# Reading a nanobody interface on an archaeal GST-like domain

The surface this nanobody covers has three parts: exposed strands with hydrophobic side chains and available backbone groups, neighbouring loops, and a helix rich in acidic residues. It belongs to an archaeal GST N-terminal domain-containing protein, possibly as one domain of a longer chain.

Target sequence: MIILYRFLHCSYCDYVQEFMDEHAIIYEVVLVLKDKKPQEVLSTGGTVPVIKDNGKLISDSSKIIAYLRSNHLAKPA

Starting nanobody: QVQLQESGGGLVQAGGSLRLSCAASGTSLRYLNLGWYRQAPGKERELVAGIRNNGRTEYADSVKGRFTISRDNAKNTVYLQMNSLKPEDTAVYYCAVDLSYRYFGARGAAYWGQGTQVTVSS

Predicted structure:
């Protein structure tokens, strides 16, 4: 299960979510408050988006998309 | 600014049905986890039903099989279909954004709507 950490208003987060939705990647969202960031966000530099995948944390929307293309794209039928 | 507005409450006889709506503005609901909560007089707010961004749902035991939460992202609206209503369902019903990770709870909810009254007569 992929977990996406995001702010309420976040264009880079929207881009990552739209990518995952478009490619039928299953994930859950954690809405992050800027004054109560969880350790998953703090440990990657304090910004969003961040994904957690089997304990692995990936930050930066471009790196997240590259990771998703390599690891989670749906295969052709 | 996120604003949630509940509607669809009213007076209904036991055994009847109501459909509540929660319209959002200031953000897209497709990115959020949302819940319906209720508060009867003299009681704490309690979860009724929740829906996650991926469509997973959770229900209080007291409403399972009778209530259905759903979401229409194009209309930016969450619904609660309430069937087989009982007098003990009488409460003010609230919609809110869930900030919790693992499960829905009133302590972890935010951006509360103003509420809509549901009254079920015997």
């Amino acid at each position: 299960m992929i977990i996406l950490y995001r702010f309420l208003h976040c264009s880079y987060c929207d881009y990552v979510q739209e990518f995952m939705d478009e490619h039928a990647i299953i994930y859950e969202v954690v809405l992050v408050l800027k004054d109560k960031k969880p350790q998953e966000v703090l440990s990657t530099g304090g910004t969003v988006p961040v994904i957690k995948d089997n304990g692995k944390l990936i930050s930066d929307s471009s790196k997240i998309i590259a990771y998703l293309r390599s690891n989670h794209l749906a295969k052709p039928a | 600014q996120v604003q949630l507005q509940e509607s669809g409450g009213g007076l209904v006889q036991a055994g009847g049905s109501l459909r509540l709506s929660c319209a959002a503005s200031g953000t897209s609901l497709r990115y959020l986890n949302l819940g319906w909560y209720r508060q009867a007089p003299g009681k704490e707010r309690e979860l009724v039903a929740g829906i996650r961004n991926n469509g997973r749902t959770e229900y209080a035991d007291s409403v399972k099989g009778r209530f259905t939460i759903s979401r229409d992202n194009a209309k930016n609206t969450v619904y609660l279909q309430m069937n087989s209503l009982k007098p003990e369902d009488t409460a003010v019903y609230y919609c809110a954004v869930d900030l919790s990770y693992r499960y829905f709870g009133a302590r972890g909810a935010a951006y509360w709507g103003q509420g809509t009254q549901v009254t079920v007569s015997s």

Every structure and binding effect here is computed, so however plausible, none is a measurement. Numbering runs sequentially along each chain and follows no antibody scheme. Each trial mutates the parent, the best nanobody so far.

## 1. Tyr101Met

With Tyr101Met in CDR3, is predicted binding tightened or loosened? Tightened, and by a lot.

Tyrosine rests on target Ile3 and Val30, whereas methionine only grazes Glu28. Elsewhere, binder Leu99 gains a backbone hydrogen bond with target Leu31, and binder Arg52 settles against Glu28. Binder Asn53 moves its hydrogen bond from target Val29 to Tyr27, while binder Asn54 loses its bond to Tyr27. The gain probably reflects this resettling more than methionine's own contacts. Met101 is carried forward.

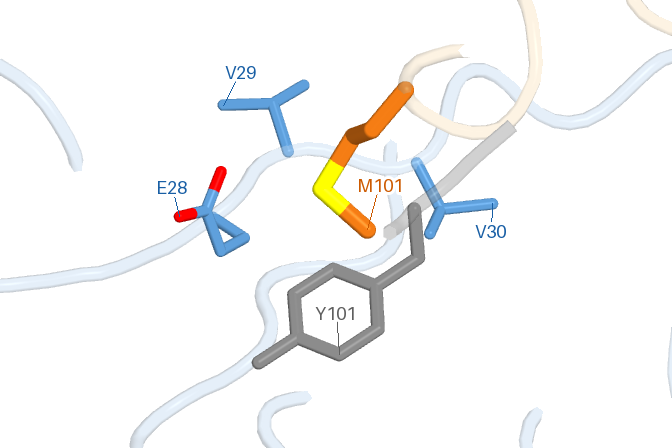
Tyr101Met near target Glu28, Val29 and Val30, with the old binder laid onto the new pose, the old side chain gray, the new one orange and target residues blue. Here and below, any dashes link polar atoms that lie close in one sampled model; the text goes by what most predictions agree on, which may be fewer bonds.

## 2. Met101Val

Does the model lose binding with Met101Val, at the same CDR3 position? Yes, predicted binding declines.

Valine reaches target Val30, but binder Asn53 swings from Tyr27 back to Val29, and binder Tyr31 loses its backbone bond to target Gln17 and its packing on Glu18. Those losses seem to outweigh the new contact. Met101 stays.

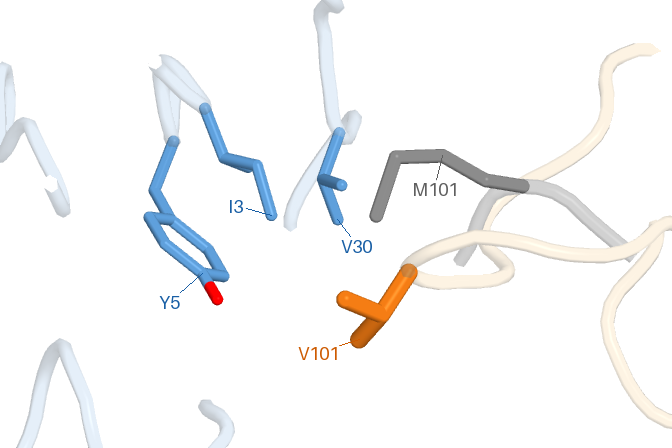
Met101Val beside target Ile3, Tyr5 and Val30, with the old binder laid onto the new pose.

## 3. Arg52Ile and Tyr111Ser

Is the variant with Arg52Ile in CDR2 and Tyr111Ser in CDR3 expected to bind less well than the parent? Yes, less well.

Isoleucine still lies against target Glu28 but cannot form arginine's salt bridge. Serine gives up the tyrosine ring's contact with target Leu8. Either loss could explain the decline, and neither mutation is kept.

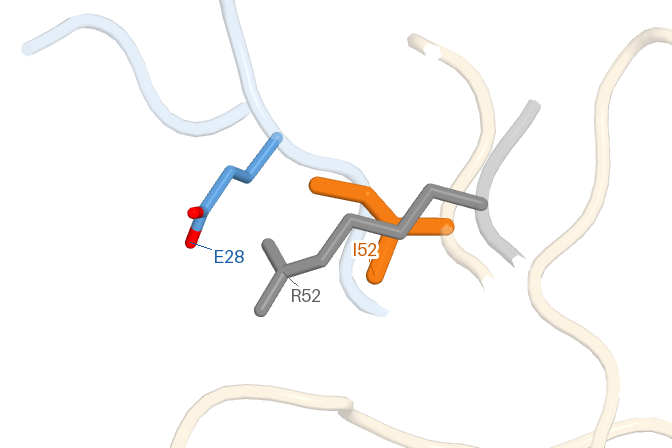
Arg52Ile next to target Glu28.

## 4. Arg30Asn and Asp98Phe

True or false: Arg30Asn in CDR1 with Asp98Phe in CDR3 strengthens predicted binding. False; it gets much weaker.

In the parent, Arg30 brushes target Glu18 and Asp21, and Asp98 brushes target Leu31. The variant cannot be placed reliably on the target, so its contacts are unknown. This trial alone cannot apportion the damage, and the parent stands.

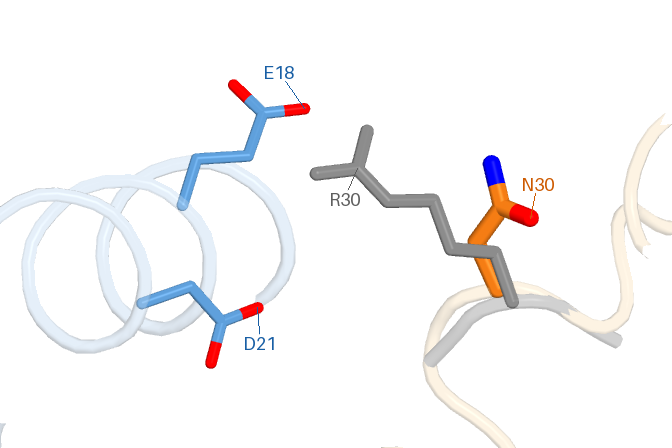
Arg30Asn near target Glu18 and Asp21, with the variant laid onto the parent's pose.

## 5. Leu99Tyr

Assume Leu99Tyr is introduced in CDR3. Is binding predicted to drop? Yes, it is.

Both side chains lie against target Leu31 and Leu33, but the backbone hydrogen bond to Leu31 disappears with tyrosine. The larger ring may hold the loop out of register, and a new contact between binder Met101 and target Ile3 does not compensate. Leu99 remains.

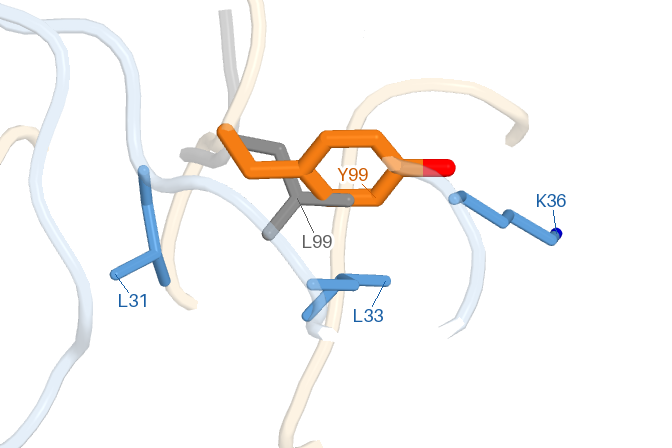
Leu99Tyr beside target Leu31, Leu33 and Lys36.

## 6. Arg30Asn

With Arg30Asn alone in CDR1, is modelled binding tightened or loosened? Sharply loosened.

Again no dependable pose emerges, so this mutation suffices for a collapse like that of trial 4. Arginine's light contact with target Glu18 and Asp21 hardly explains so large an effect. Its positive charge may matter near this acidic helix, where it forms a salt bridge with Asp21 in the starting design. Arg30 is retained.

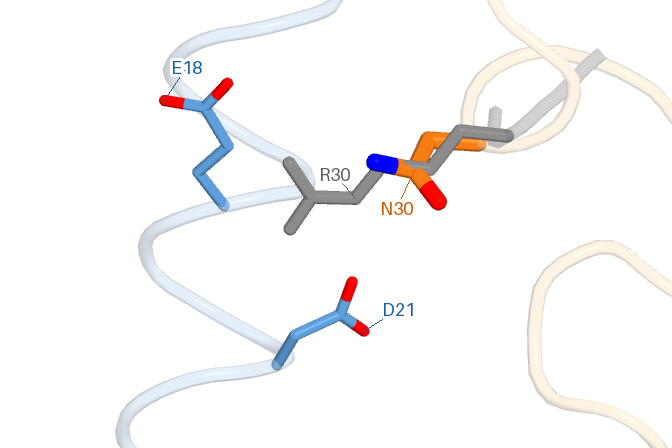
Arg30Asn facing target Glu18 and Asp21, with the variant laid onto the parent's pose.

## 7. Asn33Gly

Is predicted binding lost with Asn33Gly in CDR1? Yes, it declines steeply.

Asparagine hydrogen-bonds to the backbone of target Val29, on a strand. Glycine has no side chain to do so and makes the loop more flexible. The variant's position is uncertain, which suggests that Asn33 is an anchor. It stays.

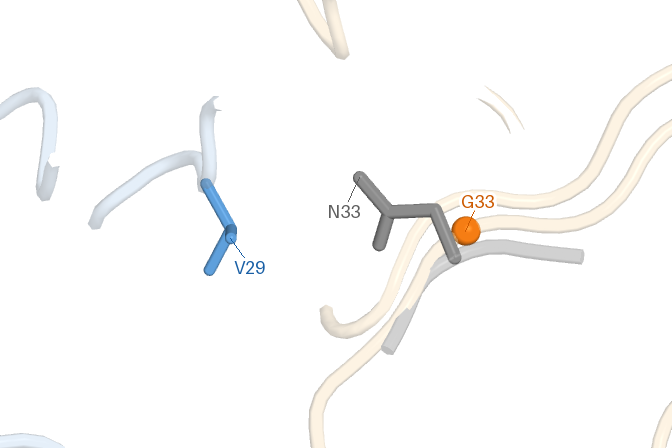
Asn33Gly beside target Val29.

## 8. Leu32His and Ser100Met

Is the variant with Leu32His in CDR1 and Ser100Met in CDR3 expected to bind less well than the parent? No, it is predicted to bind far better.

Histidine keeps leucine's contact with target Leu8, adds a hydrogen bond to that residue's backbone and reaches Arg6. Methionine rests on target Val30, which serine only skims. Binder Val97 and Tyr111 also gain contacts with target Leu8 and Leu31, respectively, while binder Arg52 packs less against Glu28. This trial cannot divide the credit, and both mutations enter the parent.

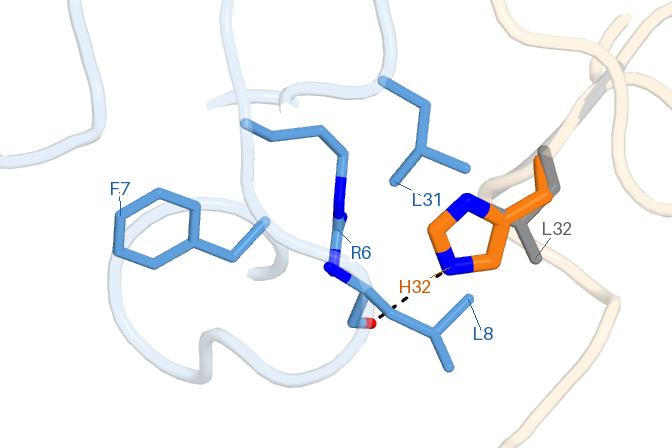
Leu32His among target Arg6, Phe7, Leu8 and Leu31.

## 9. Gly26Gln and Met101His

True or false: Gly26Gln in CDR1 with Met101His in CDR3 strengthens computed binding. False; it is essentially unchanged.

Binder residue 26 bonds to target His9 through its own backbone, which glutamine does as well as glycine. Met101 has no lasting target contact in this parent, and histidine only grazes target Val30 and Leu31. Neither mutation is adopted.

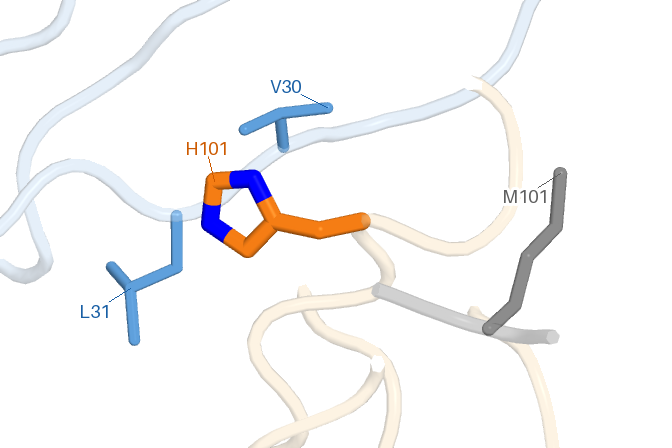
Met101His near target Val30 and Leu31, with the old binder laid onto the new pose.

## 10. Met101Tyr

Assume Met101Tyr restores the original CDR3 residue. Is binding predicted to drop? No, it is predicted to stay level.

Tyrosine regains its contact with target Val30, to no clear benefit. Methionine's large advantage in trial 1 thus seems to depend on context, and His32 and Met100 may now steady the pose with either residue. The parent keeps Met101.

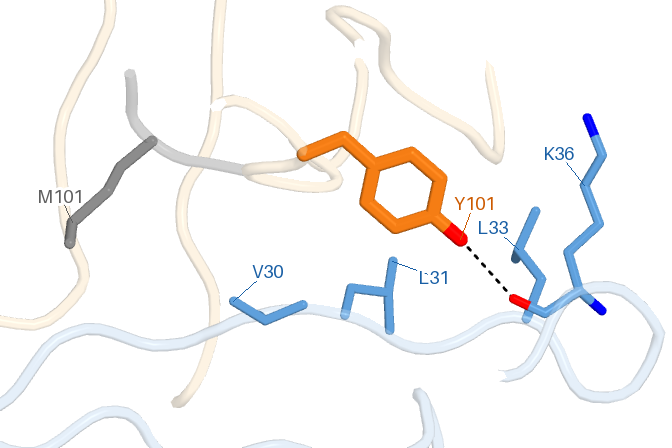
Met101Tyr near target Val30, Leu31, Leu33 and Lys36, with the old binder laid onto the new pose.

## 11. Phe104Leu

With Phe104Leu in CDR3, is predicted binding tightened or loosened? Seemingly neither.

Neither side chain makes a sustained contact with the target, so exchanging one hydrophobic residue for another here probably leaves the interface undisturbed. The parent is unchanged.

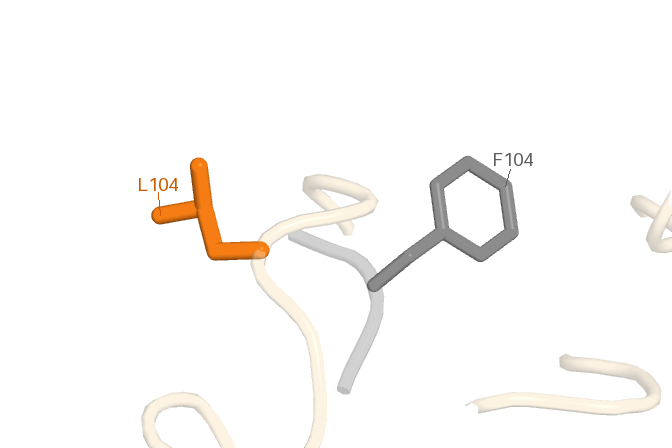
Phe104Leu, with no target residue close enough to be drawn.

## 12. Arg102Lys and Tyr111Trp

Is modelled binding lost with Arg102Lys and Tyr111Trp, both in CDR3? No, it is preserved.

Lysine keeps the positive charge and gives up only a glancing contact with target Glu28. Tryptophan covers the same target leucines as tyrosine: Leu8, Leu31 and Leu33. Either ring appears adequate for this hydrophobic patch, and neither mutation is carried forward.

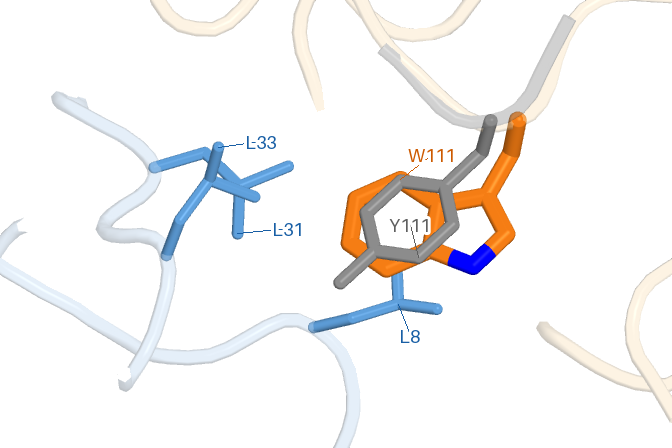
Tyr111Trp against target Leu8, Leu31 and Leu33.

## 13. Asn54Gln

Is the Asn54Gln variant, in CDR2, expected to bind less well than the parent? No, it is expected to bind better.

Asparagine has no stable target contact in this parent. Glutamine, one methylene longer, hydrogen-bonds to target Asp21 and the backbones of Ile25 and Tyr27, and also lies against Tyr27. Binder Arg52 and Asn53 gain packing on Glu28 and Tyr27, respectively, though binder Val97 leaves Leu8. The extra reach probably brings the amide to its partners. Gln54 joins the parent.

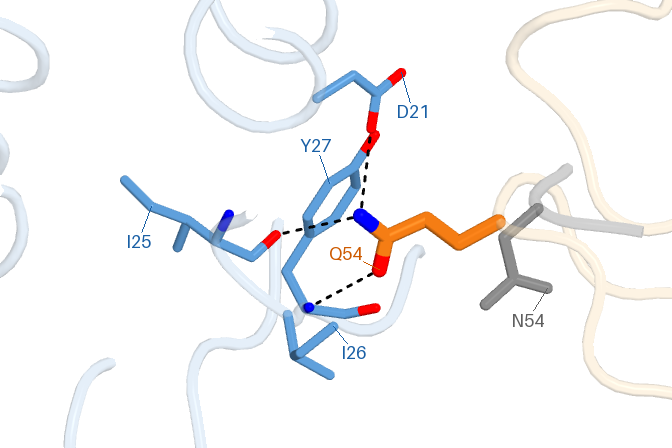
Asn54Gln beside target Asp21, Ile25, Ile26 and Tyr27.

## 14. Gln54Glu

True or false: Gln54Glu, at the same CDR2 position, strengthens predicted binding. False; it gets weaker.

Glutamate loses all of glutamine's steady contacts, and binder Asn53 stops packing on target Tyr27. The two side chains are similar in shape, but a carboxylate cannot donate hydrogen bonds and is likely repelled by target Asp21. Gln54 stays.

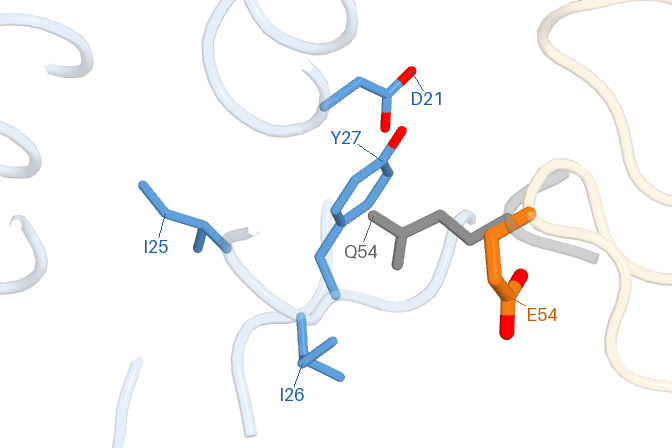
Gln54Glu near target Asp21, Ile25, Ile26 and Tyr27.

## 15. Met100Ser

Assume Met100Ser is introduced in CDR3. Is binding predicted to drop? No, it is predicted to hold about level.

Methionine's packing on target Val30 gives way to faint contacts with Val29 and Val30. Since this reverses half of trial 8 at no evident cost, His32 probably supplies most of that gain, although the parent has since acquired Gln54. Met100 remains.

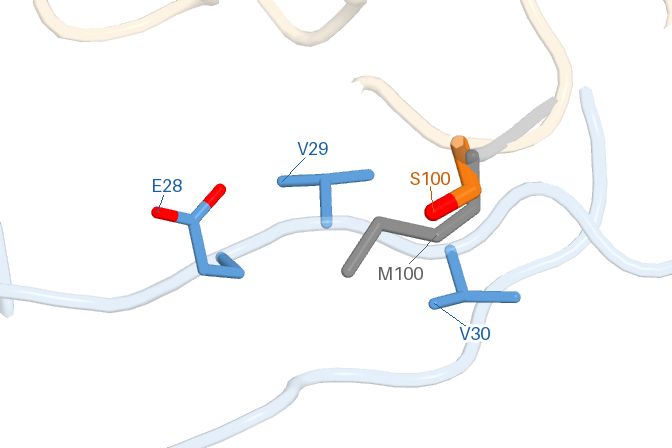
Met100Ser beside target Glu28, Val29 and Val30.

## 16. Arg30Tyr and Gln54Leu

With Arg30Tyr in CDR1 and Gln54Leu in CDR2, is computed binding tightened or loosened? Greatly loosened.

Tyrosine removes the positive charge near target Glu18, and leucine cannot make glutamine's hydrogen bonds to Asp21, Ile25 and Tyr27. The model finds no convincing placement. Both positions are sensitive in earlier trials, so either mutation may contribute, and both are set aside.

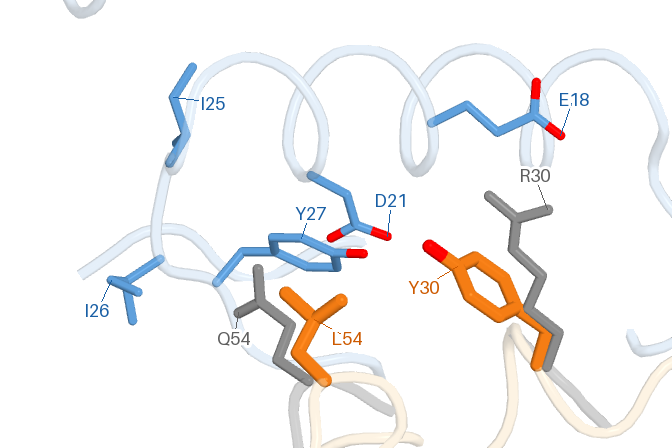
Gln54Leu and Arg30Tyr near target Glu18, Asp21, Ile25 and Tyr27, with the variant laid onto the parent's pose.

## 17. Asn33His and Leu99Arg

Is predicted binding lost with Asn33His in CDR1 and Leu99Arg in CDR3? Yes, it falls heavily.

Histidine may fit poorly where asparagine bonds to the backbone of target Val29. Arginine puts a charge where leucine meets the hydrophobic target residues Leu31 and Leu33. With no trustworthy pose and both changes made together, the cause stays uncertain. The parent stands.

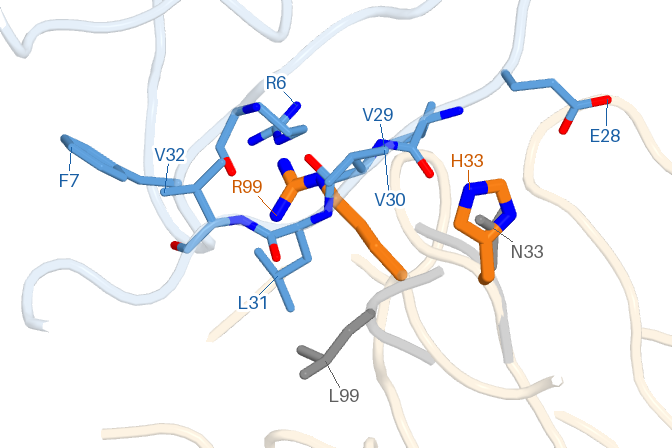
Leu99Arg and Asn33His near target Arg6, Val29, Val30 and Leu31, with the variant laid onto the parent's pose.

## What this target wants from a binder

The best design comes from trial 13 and carries Leu32His, Asn54Gln, Ser100Met and Tyr101Met. Its interface is confidently modelled, and it is predicted to bind far better than the starting nanobody.

Final nanobody: QVQLQESGGGLVQAGGSLRLSCAASGTSLRYHNLGWYRQAPGKERELVAGIRNQGRTEYADSVKGRFTISRDNAKNTVYLQMNSLKPEDTAVYYCAVDLMMRYFGARGAAYWGQGTQVTVSS

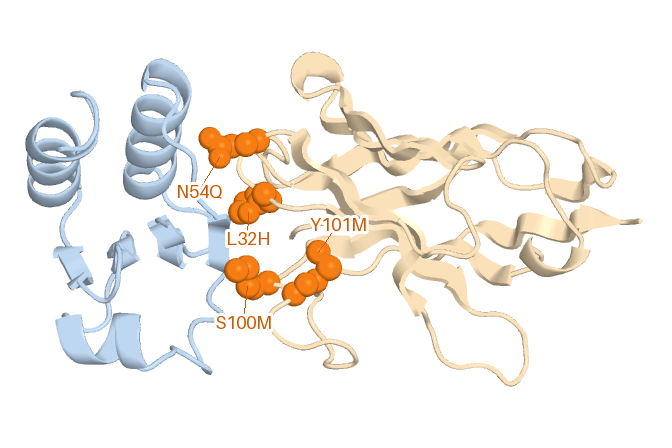
The whole final complex, with the target pale blue, the binder pale orange and side chains that differ from the start as orange spheres.

The predictions favor hydrogen bonds to the target's exposed backbone. Binder His32 bonds to Leu8, Asn33 to Val29, Gln54 to Ile25 and Tyr27, and the main chain of Leu99 to Leu31. Position 54 does best with an amide long enough to reach target Asp21 as well.

On the acidic patches, they favor keeping binder Arg30 near target Glu18, with Tyr31 along the same helix, and binder Arg52 and Arg56 paired with target Glu28, although neither of those two is tested alone. The target's leucines suit leucine at binder position 99 and an aromatic ring at 111.

Binder positions 26, 100, 102 and 104 tolerate the substitutions tried, while the preference at 101 depends on the surrounding design. The predictions argue against removing the charge at 30, replacing Asn33, enlarging Leu99 or placing an acid at 54.